The starting design was a 66-residue minibinder whose second and third helices, with the loops leading into them, lay against molybdenum cofactor guanylyltransferase from Idiomarina. Every structure and outcome here reflects how a prediction model saw the interface, and none was measured in a laboratory.

Target sequence: MSGEIPFSGLLLAGGRSRRMGTDKALLPVGETPLLDIMVDKMYRAGCDDVVVSRNESGYTQDIITDKGPLSGLHAGLPECQHSRVLVVPVDMPGLTVEAMRTLASASGSAYFEDCALPCALKRTTDLKDYIEHQLRSDNGRLSVYALLKYTRATALPRVDERTLYNTNTPEQWSTFWRSEETYHEGK

Starting binder sequence: MSPKERIIALLRERDARSPHPPSPEHMALLAVQRDDRELVARFLIIFERDGERELYDRLKAFYDTL

Co-folded model of the target and the binder:
């Protein structure tokens, strides 16, 4: 079957971005906040809607709080229009539209080998129940990797390391953007 | 007013009413400002699906100039 199945986006922009001393979702790239850059890419990749998970007024906020990315998935997945959902972390400014399309076009749940986010998920009652169980359990498995294993997600071949680079610290942010300037200027 | 100016005005008006950024209207506004044919086409599909007739008609008029 040709694979133009509609999908939603869920941007994980929550919680624990404070290691950079500022809210990294709002860090500018030129005049544009990182949040807007990532949402732009998600629409360009083919998302029909983009839900932003973030514990600020006006966004989809965690229902069961302080449980990492699973909290964002729990609150955000029900707000998506479609059951096929591309899940993107905000702290990955090198993530390409092509990498997003690769995940979204997979036949089931998918992620890049050794990198649990970004991923594509199918929202089902079974997945909803799994997430709630982990969040409410004293010993719940809170990693996205455990969720991907549960769904038997396909590990796709890794993409370029620049694509999957996390910018979790001011040093990583500086390093990423210095390498982007050199890369684009050298081309 | 040009088609581009007309759709920018409408998108700004609708974005100002949105509960949180970035709204679809905000993202469409950025696409229009850049003359981004590909992304504008995405928002034509989205606004048509959502029954946003005025947004669709004005965005289509702009799209046809690209």

At the centre, binder Met27, Leu39, Phe43 and Ile46 gathered around Tyr43 on a target helix. Salt bridges surrounded them: binder Arg34 paired with target Asp40, binder Asp36 and Glu38 with target Arg44, and binder Arg42 and Arg49 with target Asp48. To one side, binder His20 and Pro21 met the target loop containing Gly58 and Tyr59. Each candidate was made from the best design so far, called the parent, and compared with it. Mutations always refer to the binder.

## Candidate 1: position 21

The loop mutation p.Pro21Arg was predicted to strengthen binding greatly. Proline had rested on target Tyr59 and hydrogen-bonded to it through the binder backbone. Arginine lay against target Gly58 and Tyr59, formed a backbone-to-backbone hydrogen bond with Gly58, and bonded to the backbone of target Ser57. Unlike proline, arginine has both a backbone NH and side-chain donors, which probably outweighed the contacts that binder His20 lost with Gly58. This candidate became the parent.

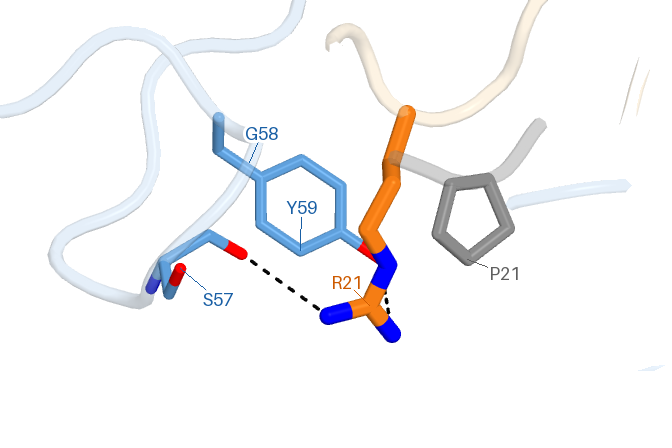
The p.Pro21Arg site, with the old side chain in gray, the new one in orange, and target Ser57, Gly58 and Tyr59 in blue. Each close-up shows one of several predicted models, with close polar atoms joined by dashes; a bond that most other predictions lack is treated as absent in the text.

## Candidate 2: position 21

With p.Arg21Ile, binding was predicted to weaken. Isoleucine preserved the backbone bond to target Gly58 and the packing against Gly58 and Tyr59, but its hydrocarbon side chain could not bond to target Ser57. Arginine's polar tip therefore seemed to contribute something beyond the removal of proline, and Arg21 stayed.

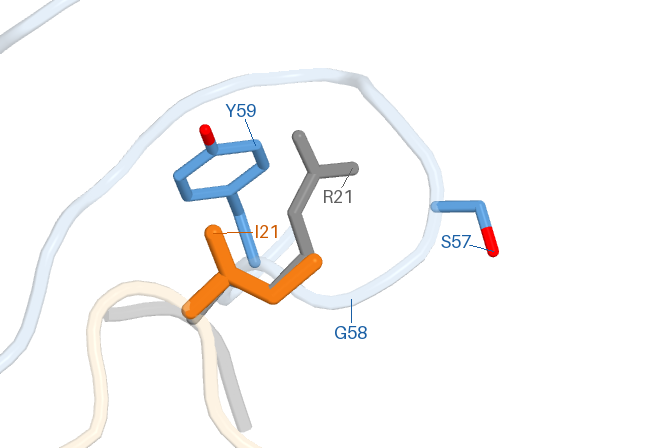
The p.Arg21Ile site beside target Ser57, Gly58 and Tyr59.

## Candidate 3: positions 34, 36, 38 and 39

The combination p.Arg34Gln/p.Asp36Glu/p.Glu38Gln/p.Leu39Ile was predicted to weaken binding sharply and was dropped. In the parent, this stretch from helix 2 into helix 3 formed salt bridges with target Asp40, Arg44 and Arg101 and set Leu39 against target Tyr43 and Arg44. The candidate could not be placed reliably, so its contacts were unknown. Removing two charges while reshaping a central side chain may have been too disruptive.

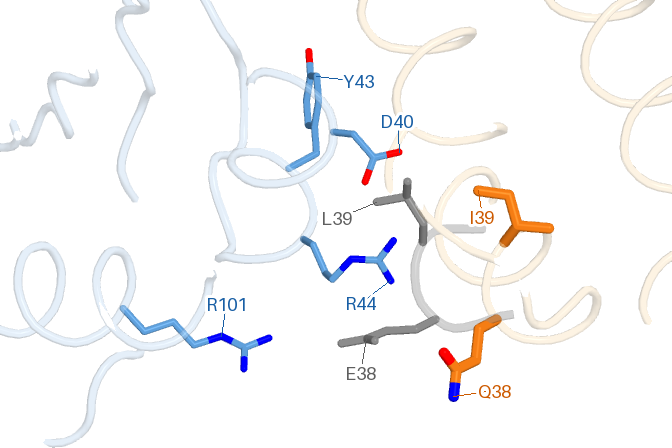
The p.Glu38Gln/p.Leu39Ile sites, overlaid on the parent's pose, with target Asp40, Tyr43, Arg44 and Arg101.

## Candidate 4: position 38

Predicted binding was essentially unchanged by p.Glu38Trp. The glutamate in helix 3 had paired with target Arg44 and Arg101, whereas tryptophan found no lasting partner. Those salt bridges apparently added little, perhaps because water competes well for such charges and binder Asp36 also paired with Arg44. The parent was retained.

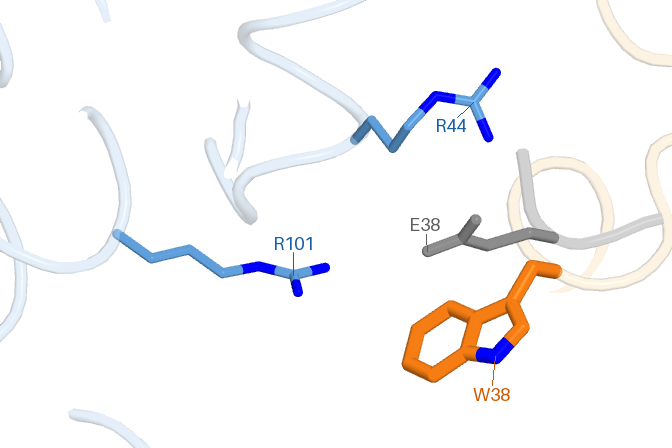
The p.Glu38Trp site with target Arg44 and Arg101.

## Candidate 5: positions 21 and 36

Two loop mutations, p.Arg21Lys/p.Asp36Glu, were predicted to weaken binding greatly, although both conserved charge. Lysine kept the contacts with target Gly58 and Tyr59 but lost the bond to Ser57, while binder Glu36 paired with target Arg44 just as aspartate had. The missing bond may have contributed, but the contacts did not explain so large a decline. Neither mutation was kept.

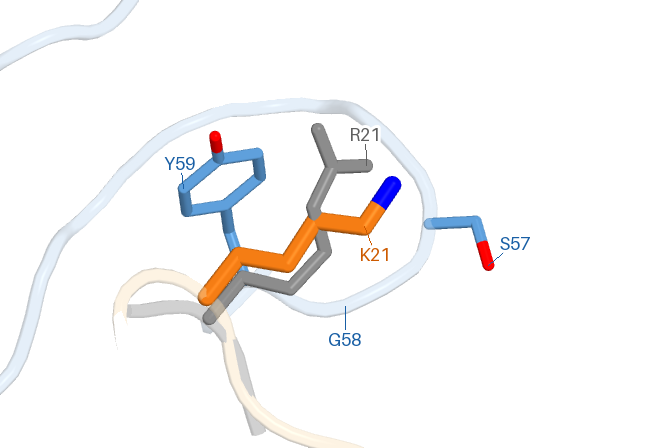
The p.Arg21Lys site next to target Ser57, Gly58 and Tyr59.

## Candidate 6: positions 30 and 46

For p.Leu30Asp/p.Ile46Val, the prediction was much weaker binding, and the parent stood. Leu30 in binder helix 2 had leaned on target Asp36, so aspartate there brought two negative charges together. In helix 3, the smaller Val46 still reached target Tyr43, but nearby binder Arg49 lost its hydrogen bonds to target Gln81 and the Asp48 backbone. Repulsion was a plausible cause, though the two mutations were not separated.

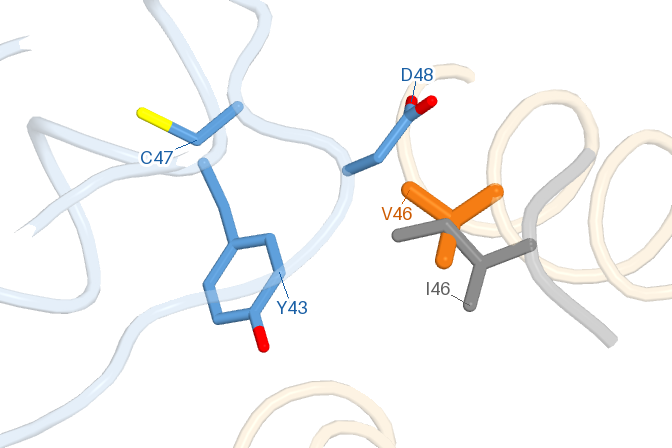
The p.Ile46Val site with target Tyr43, Cys47 and Asp48.

## Candidate 7: positions 24, 26, 34 and 38

Binding was predicted to weaken severely with p.Pro24Trp/p.His26Lys/p.Arg34Glu/p.Glu38Thr, and the set was discarded. In the parent, Pro24 had grazed target Tyr43, His26 had hydrogen-bonded to target Asp36, and Arg34 and Glu38 had formed salt bridges. No dependable arrangement emerged for the candidate. An acid facing target Asp40 or extra bulk near Tyr43 could have been responsible, but both ideas remained conjecture.

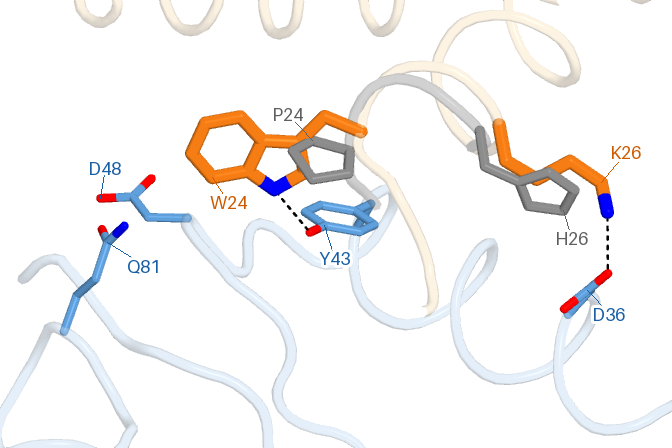
The p.Pro24Trp/p.His26Lys sites with target Asp36, Tyr43, Asp48 and Gln81.

## Candidate 8: position 49

The helix 3 mutation p.Arg49His left predicted binding about where it was. Arginine had engaged target Asp48 through packing, a salt bridge and a bond to its backbone, and had also bonded to target Gln81. The shorter histidine held none of these steadily. As at position 38, a well-connected residue appeared dispensable when changed alone. The parent kept Arg49.

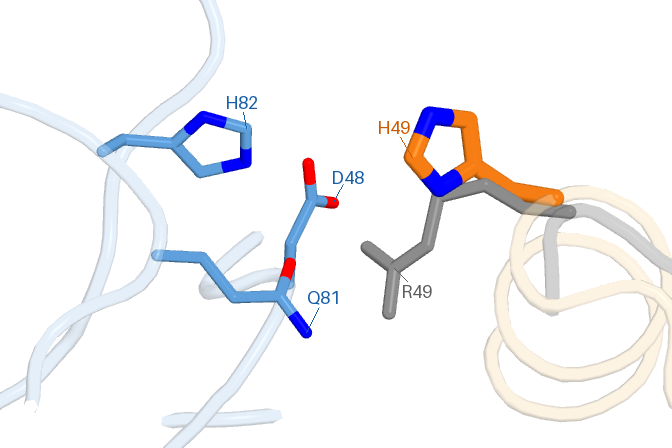
The p.Arg49His site near target Asp48, Gln81 and His82.

## Candidate 9: positions 6, 24, 27 and 30

Together, p.Arg6Glu/p.Pro24Ala/p.Met27Tyr/p.Leu30Arg were predicted to strengthen binding, and all four passed into the new parent. In helix 2, Tyr27 retained methionine's packing against target Asp36, Val39 and Tyr43, gave up its contact with Asp40, and added a hydrogen bond to Asp36. Binder Arg30 lay against target Asp36 as leucine had, while adding a salt bridge to target Asp40. Position 6 in helix 1 remained out of steady contact, and position 24 still only brushed target Tyr43.

Elsewhere, binder Leu39 gained packing with target Asp40, and binder Ile46 with target Asp48. Binder Pro22 left target Leu35 and Val39, and binder His26 lost its bond to target Asp36. A better match to the target helix's two acids was the likely benefit, although no single mutation could be credited.

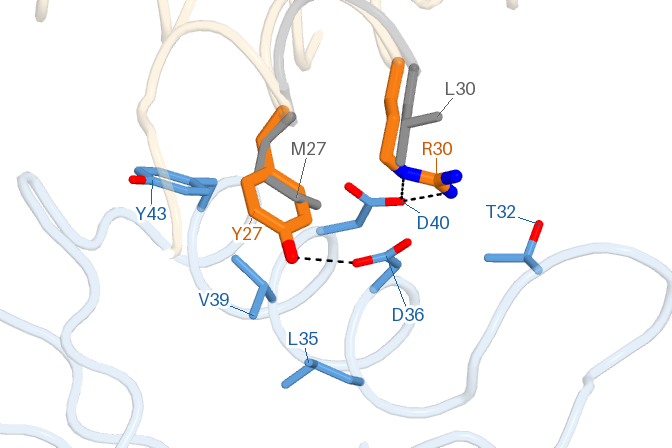
The p.Met27Tyr/p.Leu30Arg sites with target Asp36, Val39, Asp40 and Tyr43.

## Candidate 10: positions 30, 36, 38 and 42

The set p.Arg30Val/p.Asp36Ser/p.Glu38Leu/p.Arg42Ala was predicted to weaken binding greatly and was not adopted. It removed salt bridges to target Asp40, Arg44, Asp48 and Arg101, along with binder Arg42's bonds to the target backbone. The binder settled in a different pose, with Val30 on target Tyr59, Ser36 bonded to target Asp36, Leu38 against target Thr32, Ile37 and Asp40, and Ala42 just reaching Asp40. This suggested that the charged residues collectively helped to position the binder.

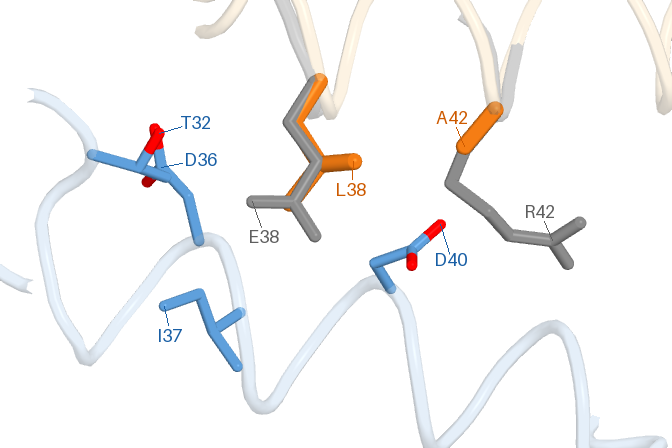
The p.Glu38Leu/p.Arg42Ala sites, with the parent overlaid on the candidate's pose, beside target Thr32, Asp36, Ile37 and Asp40.

## Candidate 11: position 29

Weaker binding was predicted for p.Leu29Ala. Neither side chain at this helix 2 position touched the target consistently, so the contacts offered no explanation. Leucine may have supported the binder's own fold, and it was retained.

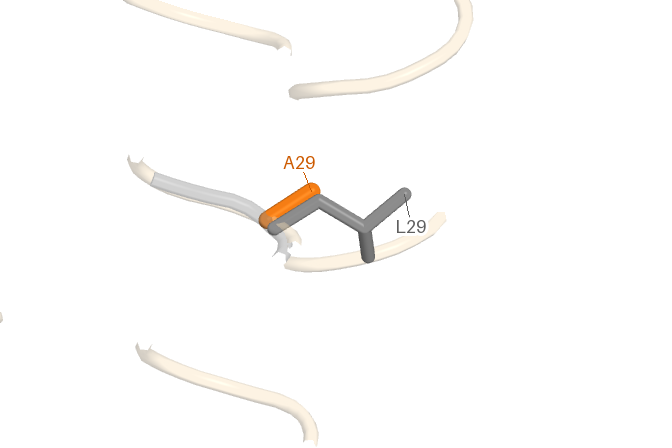
The p.Leu29Ala site, with no target residue close enough to draw.

## Candidate 12: positions 22 and 50

The pair p.Pro22Phe/p.Asp50Lys was predicted to strengthen binding and was carried forward. In the parent's loop, Pro22 had contacted only target Val52. Phenylalanine spread across target Val51 and Val52 on a strand and Tyr59 on a loop, a surface suited to a broad nonpolar ring. Lys50 in helix 3 only skimmed target Gln81, as aspartate had, and now also Asp48.

Binder Arg21 gained a salt bridge with target Glu56, while binder Arg42 lost its links to target Cys47 and Asp48. The added packing seemed the likeliest source of the gain, but reversing a negative charge near Asp48 could also have helped.

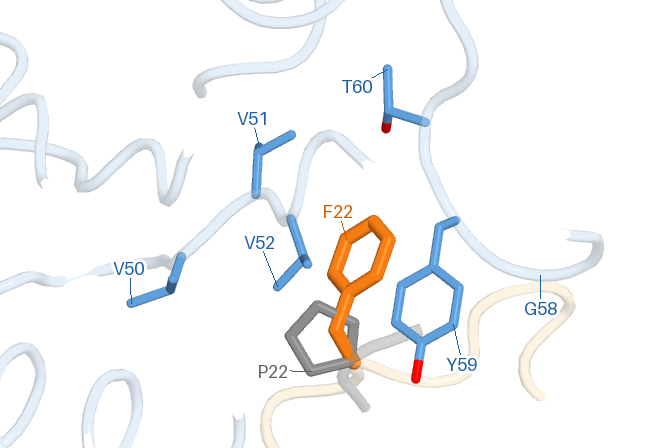
The p.Pro22Phe site with target Val51, Val52, Tyr59 and their neighbours.

## Candidate 13: positions 20, 21, 22 and 27

With p.His20Lys/p.Arg21Lys/p.Phe22Gln/p.Tyr27Met, binding was predicted to weaken, so the parent remained. Position 20 stayed marginal, and Lys21 lost the salt bridge to target Glu56 and the packing against Gly58. Gln22 left the two target valines, instead touching target Leu35 and Tyr59 and hydrogen-bonding to Asp36 and Tyr59. Met27 regained contact with target Asp40 but lacked tyrosine's bond to Asp36. The new contacts apparently did not repay the combined losses.

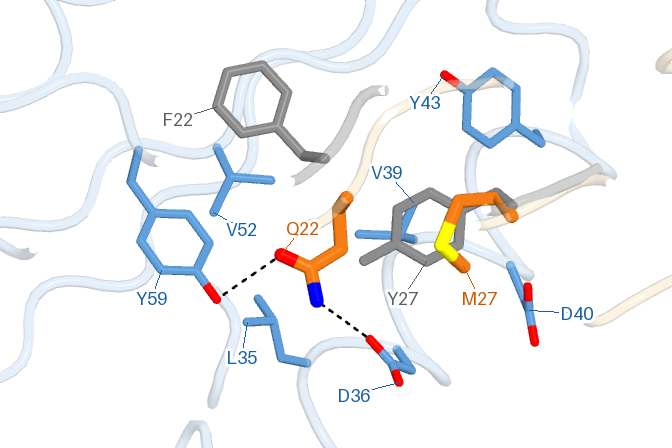
The p.Phe22Gln/p.Tyr27Met sites with target Leu35, Asp36, Val39, Asp40, Tyr43, Val52 and Tyr59.

## Candidate 14: positions 34, 36, 39 and 49

A large weakening of binding was predicted for p.Arg34His/p.Asp36Ser/p.Leu39Lys/p.Arg49Met, which was set aside. By now binder Arg34 had no stable partner, but binder Asp36 paired with target Arg44, and Arg49 with target Glu4 and Asp48. Binder Leu39 sat against target Asp40, Tyr43 and Arg44. The candidate's placement was too uncertain to interpret. Lysine in that packed site, close to Arg44 just as an acidic partner was removed, may have been costly.

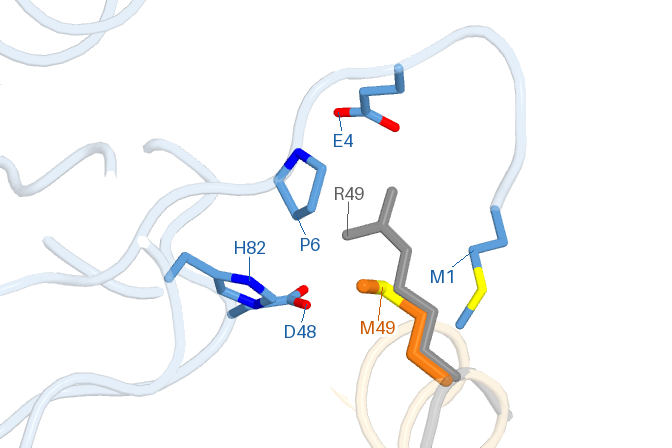
The p.Arg49Met site, overlaid on the parent's pose, with target Met1, Glu4, Pro6, Asp48 and His82.

## Candidate 15: position 42

The mutation p.Arg42Lys made little difference to predicted binding. Arginine in helix 3 had bonded to the backbone of target Tyr43 and Gly46. Lysine instead rested against target Arg44, near the like charge of Arg101. The contacts did not explain this tolerance, which suggested that the backbone bonds were not essential. Arg42 stayed.

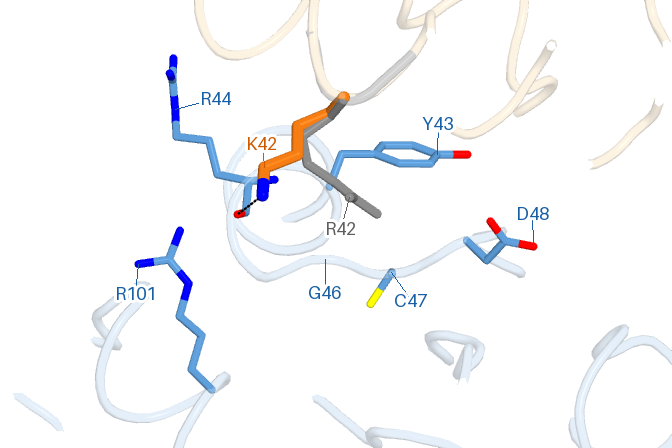
The p.Arg42Lys site with target Tyr43, Arg44, Gly46 and Arg101.

## Candidate 16: positions 20, 27, 42 and 43

The combination p.His20Arg/p.Tyr27Phe/p.Arg42Trp/p.Phe43Leu was predicted to weaken binding sharply and was not kept. Besides changing the peripheral His20, it removed the hydroxyl that bonded to target Asp36, replaced an arginine that bonded to the target backbone with a bulky ring, and shrank a side chain lying on target Tyr43. Without a trustworthy model of the complex, the loss could not be divided among them.

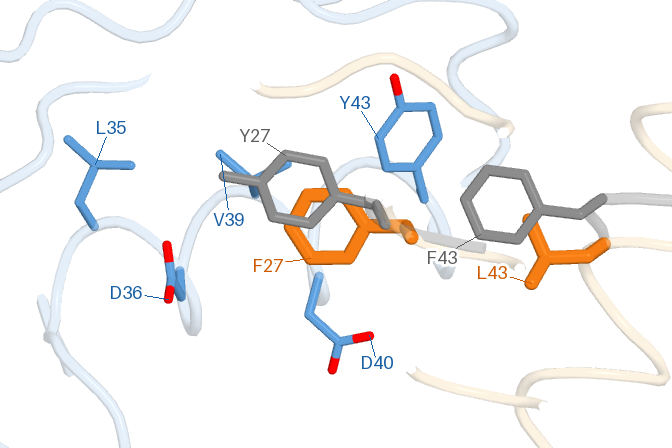
The p.Tyr27Phe/p.Phe43Leu sites with target Leu35, Asp36, Val39, Asp40 and Tyr43.

## The resulting design

Candidate 12 was the best overall, with a confidently modelled interface and much stronger predicted binding than the start. It carried p.Arg6Glu/p.Pro21Arg/p.Pro22Phe/p.Pro24Ala/p.Met27Tyr/p.Leu30Arg/p.Asp50Lys.

Final binder sequence: MSPKEEIIALLRERDARSPHRFSAEHYALRAVQRDDRELVARFLIIFERKGERELYDRLKAFYDTL

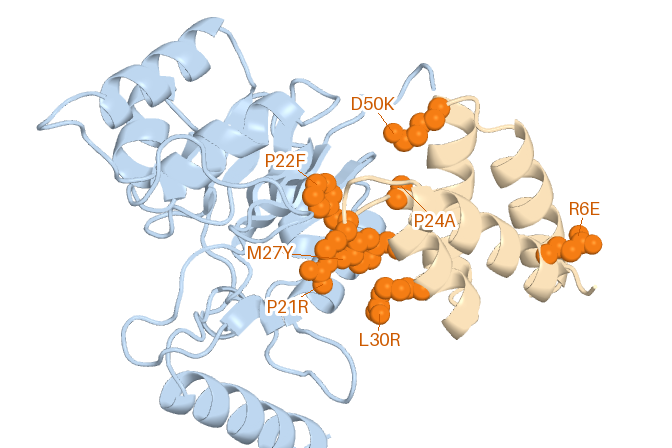
The whole final complex, with the target in pale blue, the binder in pale orange, and side chains that differ from the start as orange spheres.

The predictions most clearly favored arginine at binder position 21, where it bonded to the backbone of target Gly58 and ultimately paired with Glu56. On evidence from combined mutations, they also favored an aromatic ring at 22 against target Val51, Val52 and Tyr59, tyrosine at 27 to pack on the target helix and bond to its Asp36, and arginine at 30 opposite target Asp40. Nonpolar binder Leu39, Phe43 and Ile46 remained around target Tyr43. Every candidate that altered one had much weaker predicted binding, though always with other mutations present.

The predictions tolerated the single replacements tried at binder positions 38, 42 and 49. They disfavored trimming binder Leu29 to alanine, as well as combinations that placed an acid opposite target Asp36 or Asp40 or removed several salt-bridging residues at once.